# Side-chain changes in a minibinder against a CobQ/CobB/MinD/ParA domain protein

The target is a CobQ/CobB/MinD/ParA nucleotide binding domain-containing protein from Actinomycetes, and the binder is a 64-residue minibinder.

Target sequence: MSVIALVSGKSTGVTCSALALALSSPKPSLLVEADPAGGTIRAGYLGGEGNAATGLHRLAAADRQGTLAREFSQHFVSLDRDNTGQRLLLPGLTDPTQAASLSRTWEPISRLLGVMDQTGHDVIIDAGRILTESETRLSTTRYPTPLLHRADAVLMVVRTTQASIASAAPTIRILREELAHHGTGSDALGLLLIEEGSFNSSQVQQHLQAPVVGMLAWDPDSADVFTHGAYKKLPRTLLRSARTAHQTINELVTRRRVQLQPAAVPTLAGRAS

Starting binder: GKKGNTPEDREDNRKQPKDKMEFTRGAFMLFEELMRKNPGLSEDEILAINMGMIKPENDWFQST

Here is the predicted structure of the unmutated complex.
Amino acid sequence: MSVIALVSGKSTGVTCSALALALSSPKPSLLVEADPAGGTIRAGYLGGEGNAATGLHRLAAADRQGTLAREFSQHFVSLDRDNTGQRLLLPGLTDPTQAASLSRTWEPISRLLGVMDQTGHDVIIDAGRILTESETRLSTTRYPTPLLHRADAVLMVVRTTQASIASAAPTIRILREELAHHGTGSDALGLLLIEEGSFNSSQVQQHLQAPVVGMLAWDPDSADVFTHGAYKKLPRTLLRSARTAHQTINELVTRRRVQLQPAAVPTLAGRAS
Amino acid sequence: GKKGNTPEDREDNRKQPKDKMEFTRGAFMLFEELMRKNPGLSEDEILAINMGMIKPENDWFQST
């Protein structure tokens, strides 16, 4: 079980990578379309009919009404055709101007995602392109920054091309600072590579000074799932590489949870009145 | 429901596939109640308590 967040500095295939991880997870999964620019999975991959009454755009009001915990799972939709409950989506914003309304709601959401993990789900957060408010801080008003603070791992998606690697360095510095001072530590940060170019994992790790946690196979047809309707399959090579990446991600998450484990767990025996 | 469900499973709040989300929603509401009743505890402490209270049923839920 894990809560992982995927991010980028520029458009690098974060949403496709998140979908591949969600569909390939060895456990029940929840994909969260947290990108403040809006989600493309319901509208593209699922071929959705306009807006539904479900998704992130409804959660700010639920939070203000004190009903967020009760309503949270009512906003999930199925990523699989059989509606088995094994592949779930929390659909993203339908209008990017709604992003500010969630600024105080991301913290409650991050806690409920922790509970989702406790109930046996892998949680994959598509947080999209990061948005900063300074050289050392992510935006706390226009970006789902609290989700990154509580995630077991924050994986920056980088293509193995010169351009993608070169553009990633400033974003890595900001993420490292953010996670060190406001998250669970800078060691939550890792790289998820898309094997598009000629650089290998050792070269990328050396250039960016961040650990490579997983590698996804490059397939140019992968984006077709967002433009050609709900039943388009991801390429098998991508799904296979995503399944392999889960093993390495889970090893990282396990190590970090052991290192961060509290010394004692309080009980409620004296508090359950 | 799943094969192998017994009357005790339902009485014990044991879950069918639809009930897996009902169990999860119950876990959300338990967490919210724990937060409200324990303002002196950190969120991580509350999550640890929540895990302890739901853990035995989580194993059943996943195996059915």

The site is largely helical. From the binder's first helix, Phe28 settles among the target's Ala69, Phe72, Leu112, Val115 and Met116, with binder Phe31 alongside. The second helix lies against target Gln118 and offers Glu43 and Asp44 to a basic patch formed by target Arg111 and Arg150.

All structures here, and all verdicts on binding, are computed rather than measured. Each mutant is compared with the template, meaning the best design up to that point.

## The second helix and its approaches

The first mutant has aspartate in place of Leu41 and tyrosine in place of Leu47, and predicted binding worsens sharply. In the template, loop residue Leu41 has no lasting contact with the target, while the backbone of Leu47 hydrogen-bonds to target Gln118. The mutant cannot be placed reliably on the target. A new charge in the loop or a bulky ring in the helix could be responsible, but the two cannot be separated.

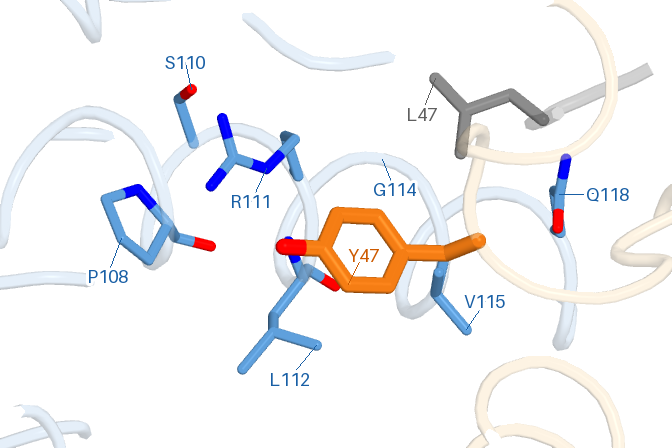
Tyrosine (orange) in place of Leu47 (gray), with the mutant laid onto the template's pose near target residues (blue) including Arg111, Val115 and Gln118. Here and below, any dashes link polar atoms that lie close in one sampled model; the text counts only contacts that most of the models share.

Tyrosine in place of both Lys20 and Leu34 seems to diminish predicted affinity. Lys20 grazes target Pro28 and Thr119, and Leu34 rests on target Leu268, whereas neither tyrosine finds a steady partner. The binder shifts, losing the salt bridge from Asp44 to target Arg150 and bringing Glu43 near the like-charged target Glu107. Poorer electrostatics may therefore contribute, though neither change can be singled out.

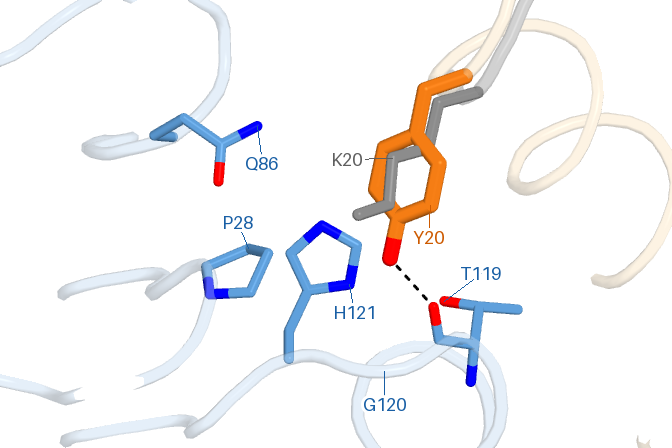
Tyrosine in place of Lys20, near target Pro28, Gln86, Thr119, Gly120 and His121.

Applied to this binder, tyrosine in place of Asn38 is predicted to be neutral. The loop asparagine only brushes target Leu268, and the tyrosine makes no lasting contact. Binder Glu45 and Ile49 also let go of target Pro266, which suggests that those contacts are worth little. The change is not kept.

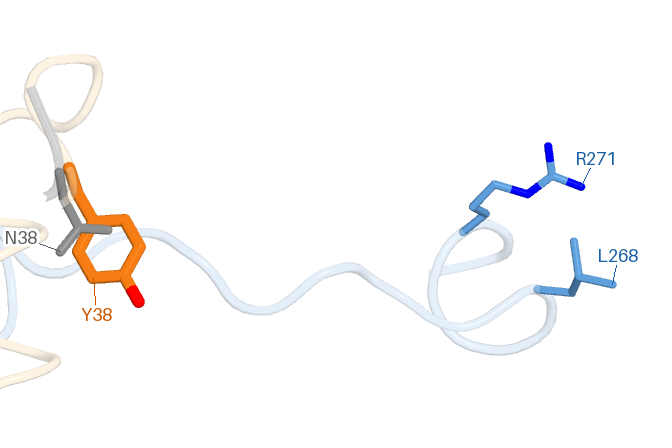
Tyrosine in place of Asn38, beside target Leu268 and Arg271.

Against the template, the mutant with glutamate in place of Asn38 loses heavily on computed affinity. No dependable pose emerges, and the asparagine's faint contact with target Leu268 does not explain so large a loss. Since tyrosine is tolerated here, the trouble is more plausibly charge than size, perhaps because the neighbouring stretch of the binder is already acidic.

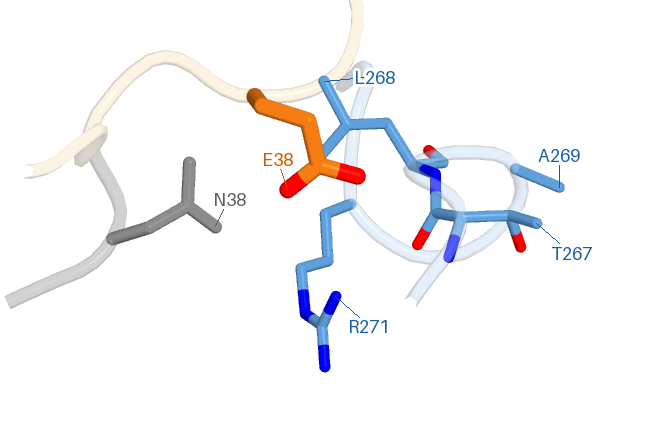
Glutamate in place of Asn38, laid onto the template's pose by target Thr267, Leu268, Ala269 and Arg271.

Lysine in place of Glu43 appears to compromise modelled binding severely. The glutamate lies against target Arg111 and forms salt bridges with both it and target Arg150. With lysine, the complex has no reliable arrangement. The natural reading is that reversing the charge turns attraction to the arginines into repulsion. The starting design is still the template.

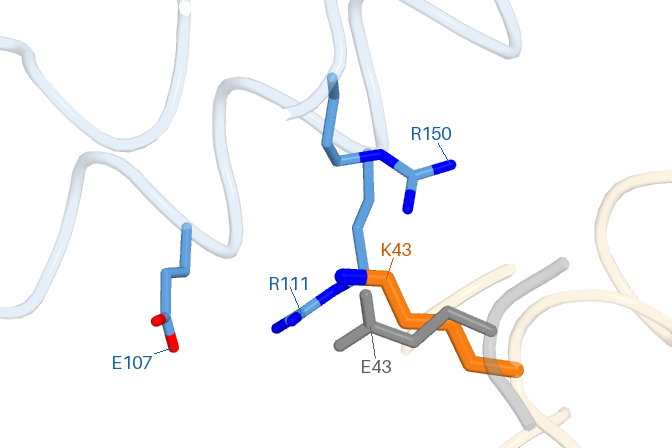
Lysine in place of Glu43, laid onto the template's pose among target Glu107, Arg111 and Arg150.

## The first helix and the amino terminus

With phenylalanine in place of Pro17, predicted binding improves. The proline has no steady partner, but the ring reaches target Ser78, Asn83, Gly85 and Leu88. As the pose adjusts, binder Lys20 meets target Gly85 and binder Arg25 meets target Arg70, while binder Thr24 trades its hydrogen bond to target Thr119 for contact with target Met116. The gain probably comes from newly buried surface, and removing a proline may also steady the helix. This mutant becomes the template.

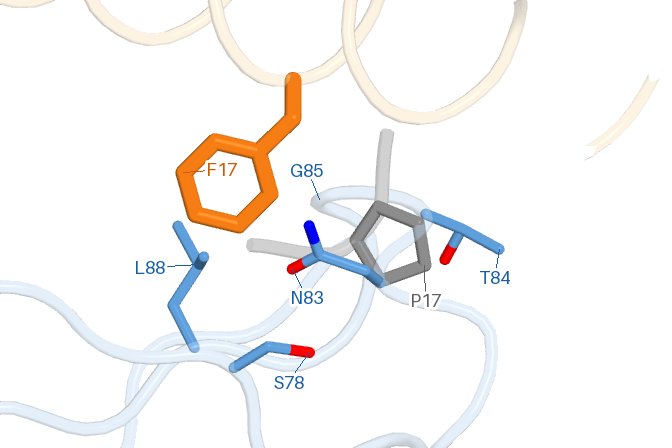
Phenylalanine in place of Pro17, with the old binder laid onto the new pose by target Ser78, Asn83, Thr84, Gly85 and Leu88.

Leucine in place of Thr24, together with alanine in place of Gly52, seems to diminish computed affinity greatly. In the template, Thr24 touches target Met116, and Gly52, in the second helix, makes no regular target contact. The mutant yields no trustworthy pose. Both changes add bulk, so crowding at the interface or within the binder is conceivable, but this pair alone cannot say which.

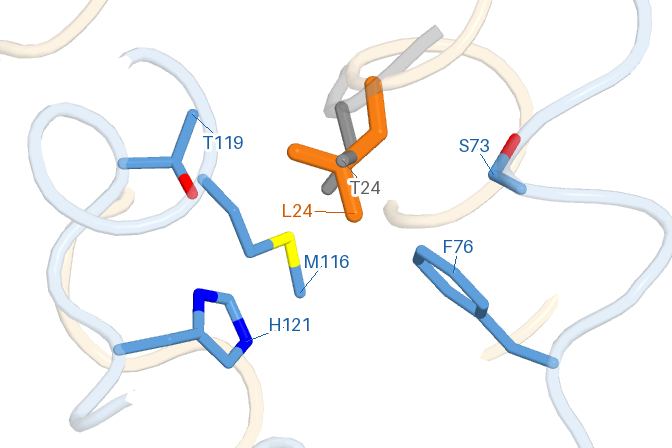
Leucine in place of Thr24, laid onto the template's pose near target Ser73, Phe76, Met116, Thr119 and His121.

Serine in place of Gly1, with lysine in place of Arg10, is predicted to be neutral for binding. Neither the terminal position nor the one early in the first helix engages the target steadily, before or after. That fits mild changes outside the interface, and neither is carried forward.

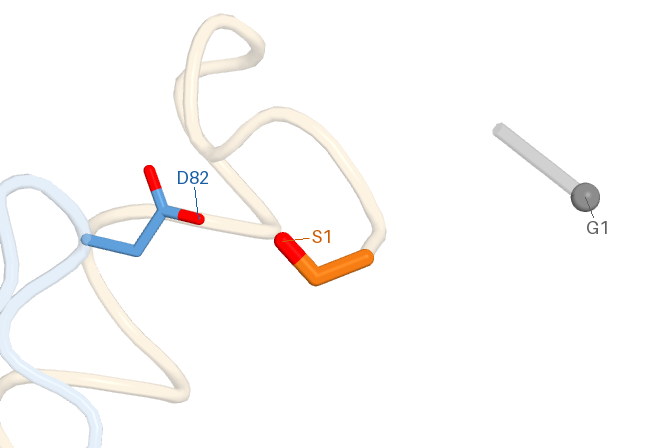
Serine in place of Gly1, with the old binder laid onto the new pose and target Asp82 drawn.

The mutant with phenylalanine in place of Gln16 loses to the template on predicted affinity. The glutamine has no settled contact, and the ring merely skims the target loop at Thr84, Gly85 and Gln86. Elsewhere, binder Asn13 gains contact with target Asn83, and binder Leu47 with target Val115 and Gln118. These contacts do not account for the loss.

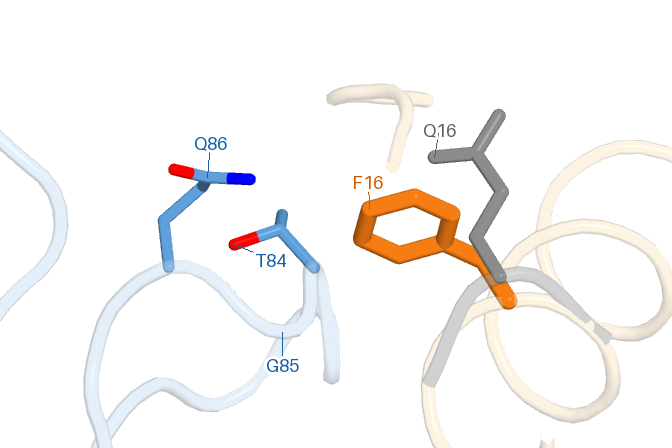
Phenylalanine in place of Gln16, next to target Thr84, Gly85 and Gln86.

On its own, leucine in place of Thr24 appears neutral for modelled binding. Leucine keeps the contact with target Met116 and adds target Phe76 and Thr119, but binder Asn50 and Ile54 lose their hold on target Gln118, so gains and losses may cancel. The template stays. By inference, the earlier double mutant suffers from alanine in place of Gly52, either alone or in combination with this leucine.

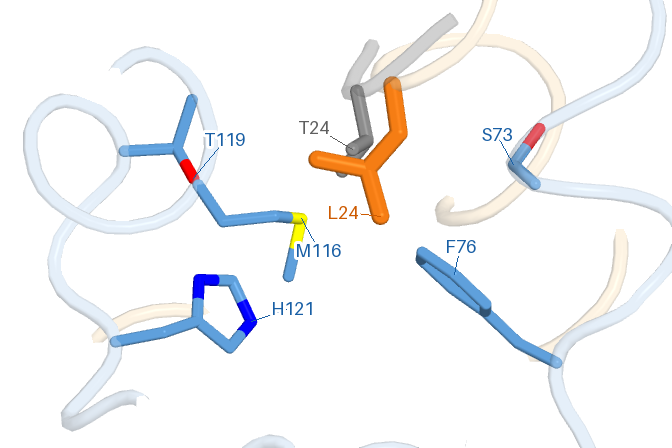
Leucine in place of Thr24, among target Ser73, Phe76, Met116, Thr119 and His121.

## Facing target Val115, Gln118 and Thr119

Predicted binding holds with leucine in place of Asn50. This second-helix position gives up a hydrogen bond to target Gln118 for nonpolar contact with target Val115. Binder Leu47 likewise exchanges its backbone bond to Gln118 for packing against both of those residues, and the salt bridge from binder Asp44 to target Arg150 goes. It looks like an even trade of polar for hydrophobic contacts, and the template is unchanged.

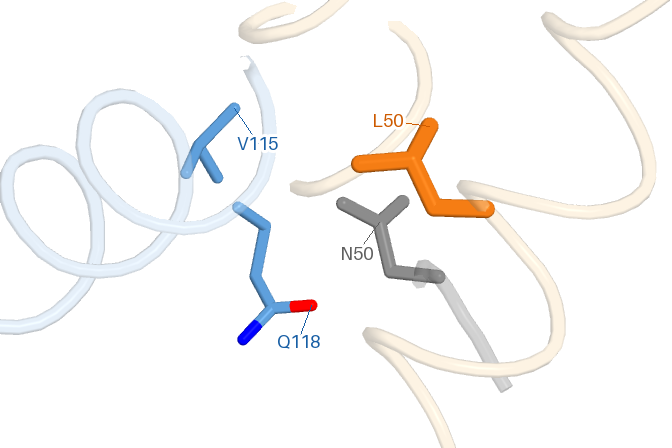
Leucine in place of Asn50, by target Val115 and Gln118.

Combining phenylalanine in place of Gln16 with leucine in place of Asn50 seems to enhance predicted affinity. Leu50 again swaps the bond to target Gln118 for contact with target Val115, while Phe16, like the glutamine, has no steady partner. The pose moves, so that binder Arg14 hydrogen-bonds to the backbone of target Asp82, and binder Phe17 leaves target Leu88 and picks up target Pro28 and Gln86.

Singly, one change is unfavourable and the other neutral, so the benefit belongs to the pair. It may come from reseating the first helix, though the contacts do not show how Phe16 contributes. Both changes join Phe17 in the template.

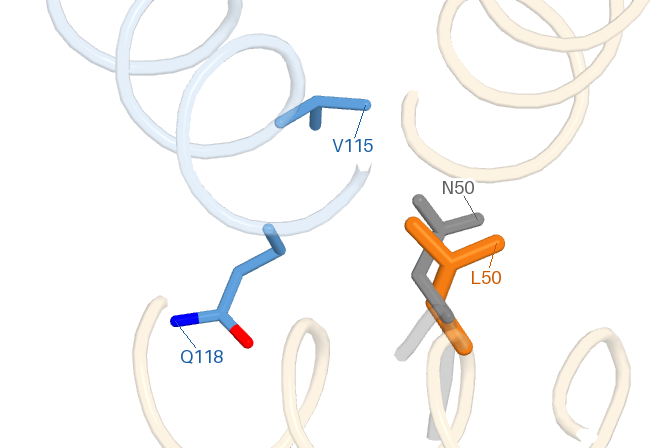
Leucine in place of Asn50 in the paired mutant, with target Val115 and Gln118.

Applied to this template, leucine in place of Thr24 is predicted to be neutral. Here the threonine touches and hydrogen-bonds to target Thr119, whereas leucine turns to target Phe76 and Met116. The binder slides, its Asn13 taking over from Arg14 at the backbone of target Asp82, and its Phe17 moving to target Val77 and Ser78. Position 24 apparently accepts either a small polar group or an aliphatic one. Threonine is retained.

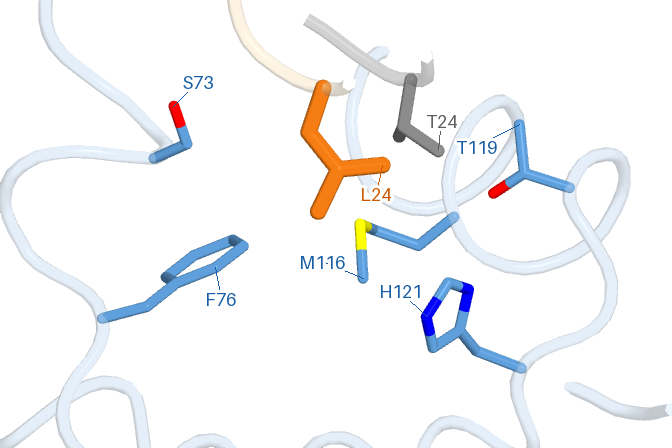
Leucine in place of Thr24, with target Ser73, Phe76, Met116, Thr119 and His121 around it.

## The binding face of the first helix

The mutant with isoleucine in place of Phe17 and asparagine in place of Phe28 loses by a wide margin on computed affinity. In the template, binder Phe17 lies against target Pro28, Gly85 and Gln86, and binder Phe28 occupies the hydrophobic patch around target Phe72, Leu112 and Met116. Neither replacement keeps a steady contact, and the binder adopts a different pose. A small amide should suit that patch poorly, and a beta-branched isoleucine lacks the ring's reach, but their shares of the loss are unknown.

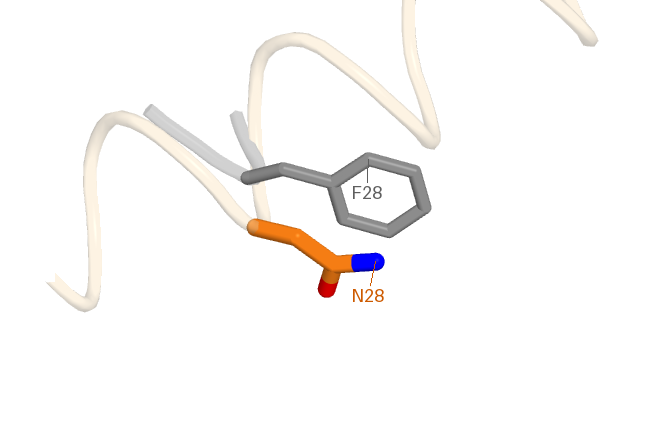
Asparagine in place of Phe28, with the old binder laid onto the new pose and no target residue close enough to draw.

Tyrosine in place of Lys20 appears to compromise predicted binding badly. The lysine lies along target Gly120 and His121 in this template, while the tyrosine has no lasting contact and the binder sits differently altogether. Both mutants carrying this tyrosine fare worse, suggesting that a slim, flexible chain fits here more easily than a rigid ring, although the lost charge could also matter.

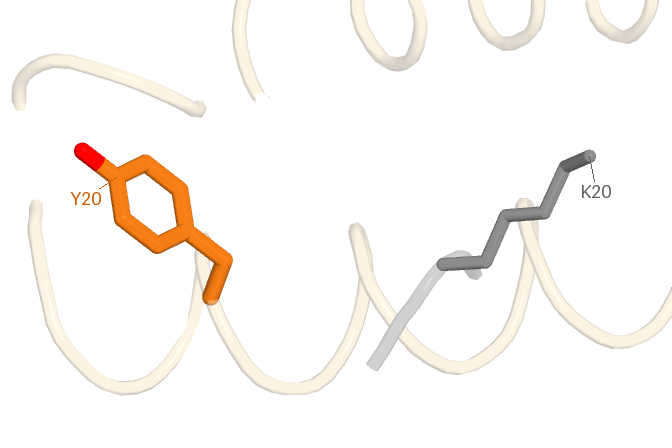
Tyrosine in place of Lys20, with the old binder laid onto the new pose and no target residue within drawing range.

With glutamate in place of Phe31, modelled binding worsens greatly. The ring rests against target Arg111 and Val115, and the glutamate holds neither. The pose shifts, separating binder Arg25, Met29 and Leu50 from their respective partners on the target, the backbone of Arg70, Ala69 and Val115. An acid beside an arginine might look attractive, but no salt bridge appears, and this spot seems to need nonpolar cover.

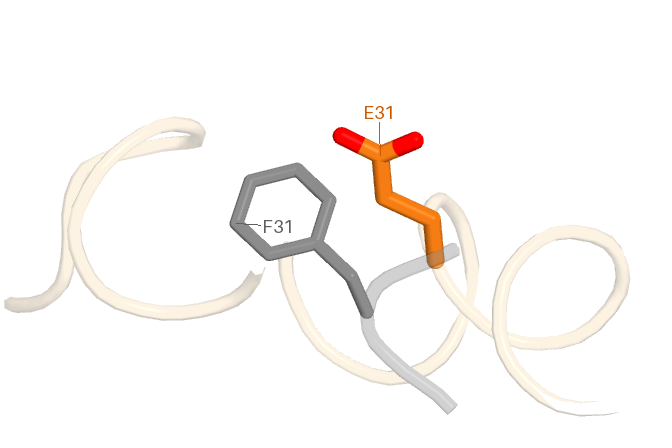
Glutamate in place of Phe31, with the old binder laid onto the new pose and no target residue near enough to show.

## The interface as a whole

The best design has phenylalanine in place of both Gln16 and Pro17, and leucine in place of Asn50. It ranks far above the start in predicted binding, and its interface is modelled with confidence.

Final binder: GKKGNTPEDREDNRKFFKDKMEFTRGAFMLFEELMRKNPGLSEDEILAILMGMIKPENDWFQST

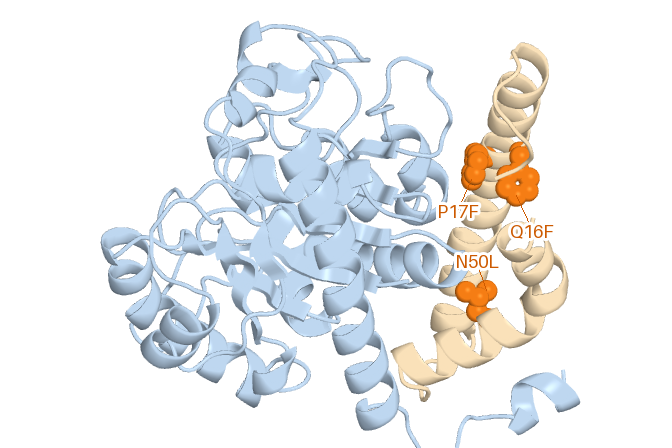
The whole final complex, with the target pale blue, the binder pale orange and the side chains that differ from the start as orange spheres.

The predictions favor a hydrophobic centre, with binder Phe28 and Phe31 covering the target surface around Phe72, Leu112, Val115 and Met116, and binder Met21 against target Phe76. On one flank they favor an acid at binder position 43, which, alongside Asp44, meets the basic patch of target Arg111 and Arg150. On the other they favor an aromatic ring at binder position 17 against the target's loops, and lysine at 20. Phenylalanine at 16 and leucine at 50 are expected to help only together, while position 24 takes threonine or leucine about equally well.

The binder changes they disfavor are a positive charge at 43, an acid at 31 or 38, and tyrosine at 20. They also weigh against three pairs: aspartate at 41 with tyrosine at 47, alanine at 52 with leucine at 24, and isoleucine at 17 with asparagine at 28.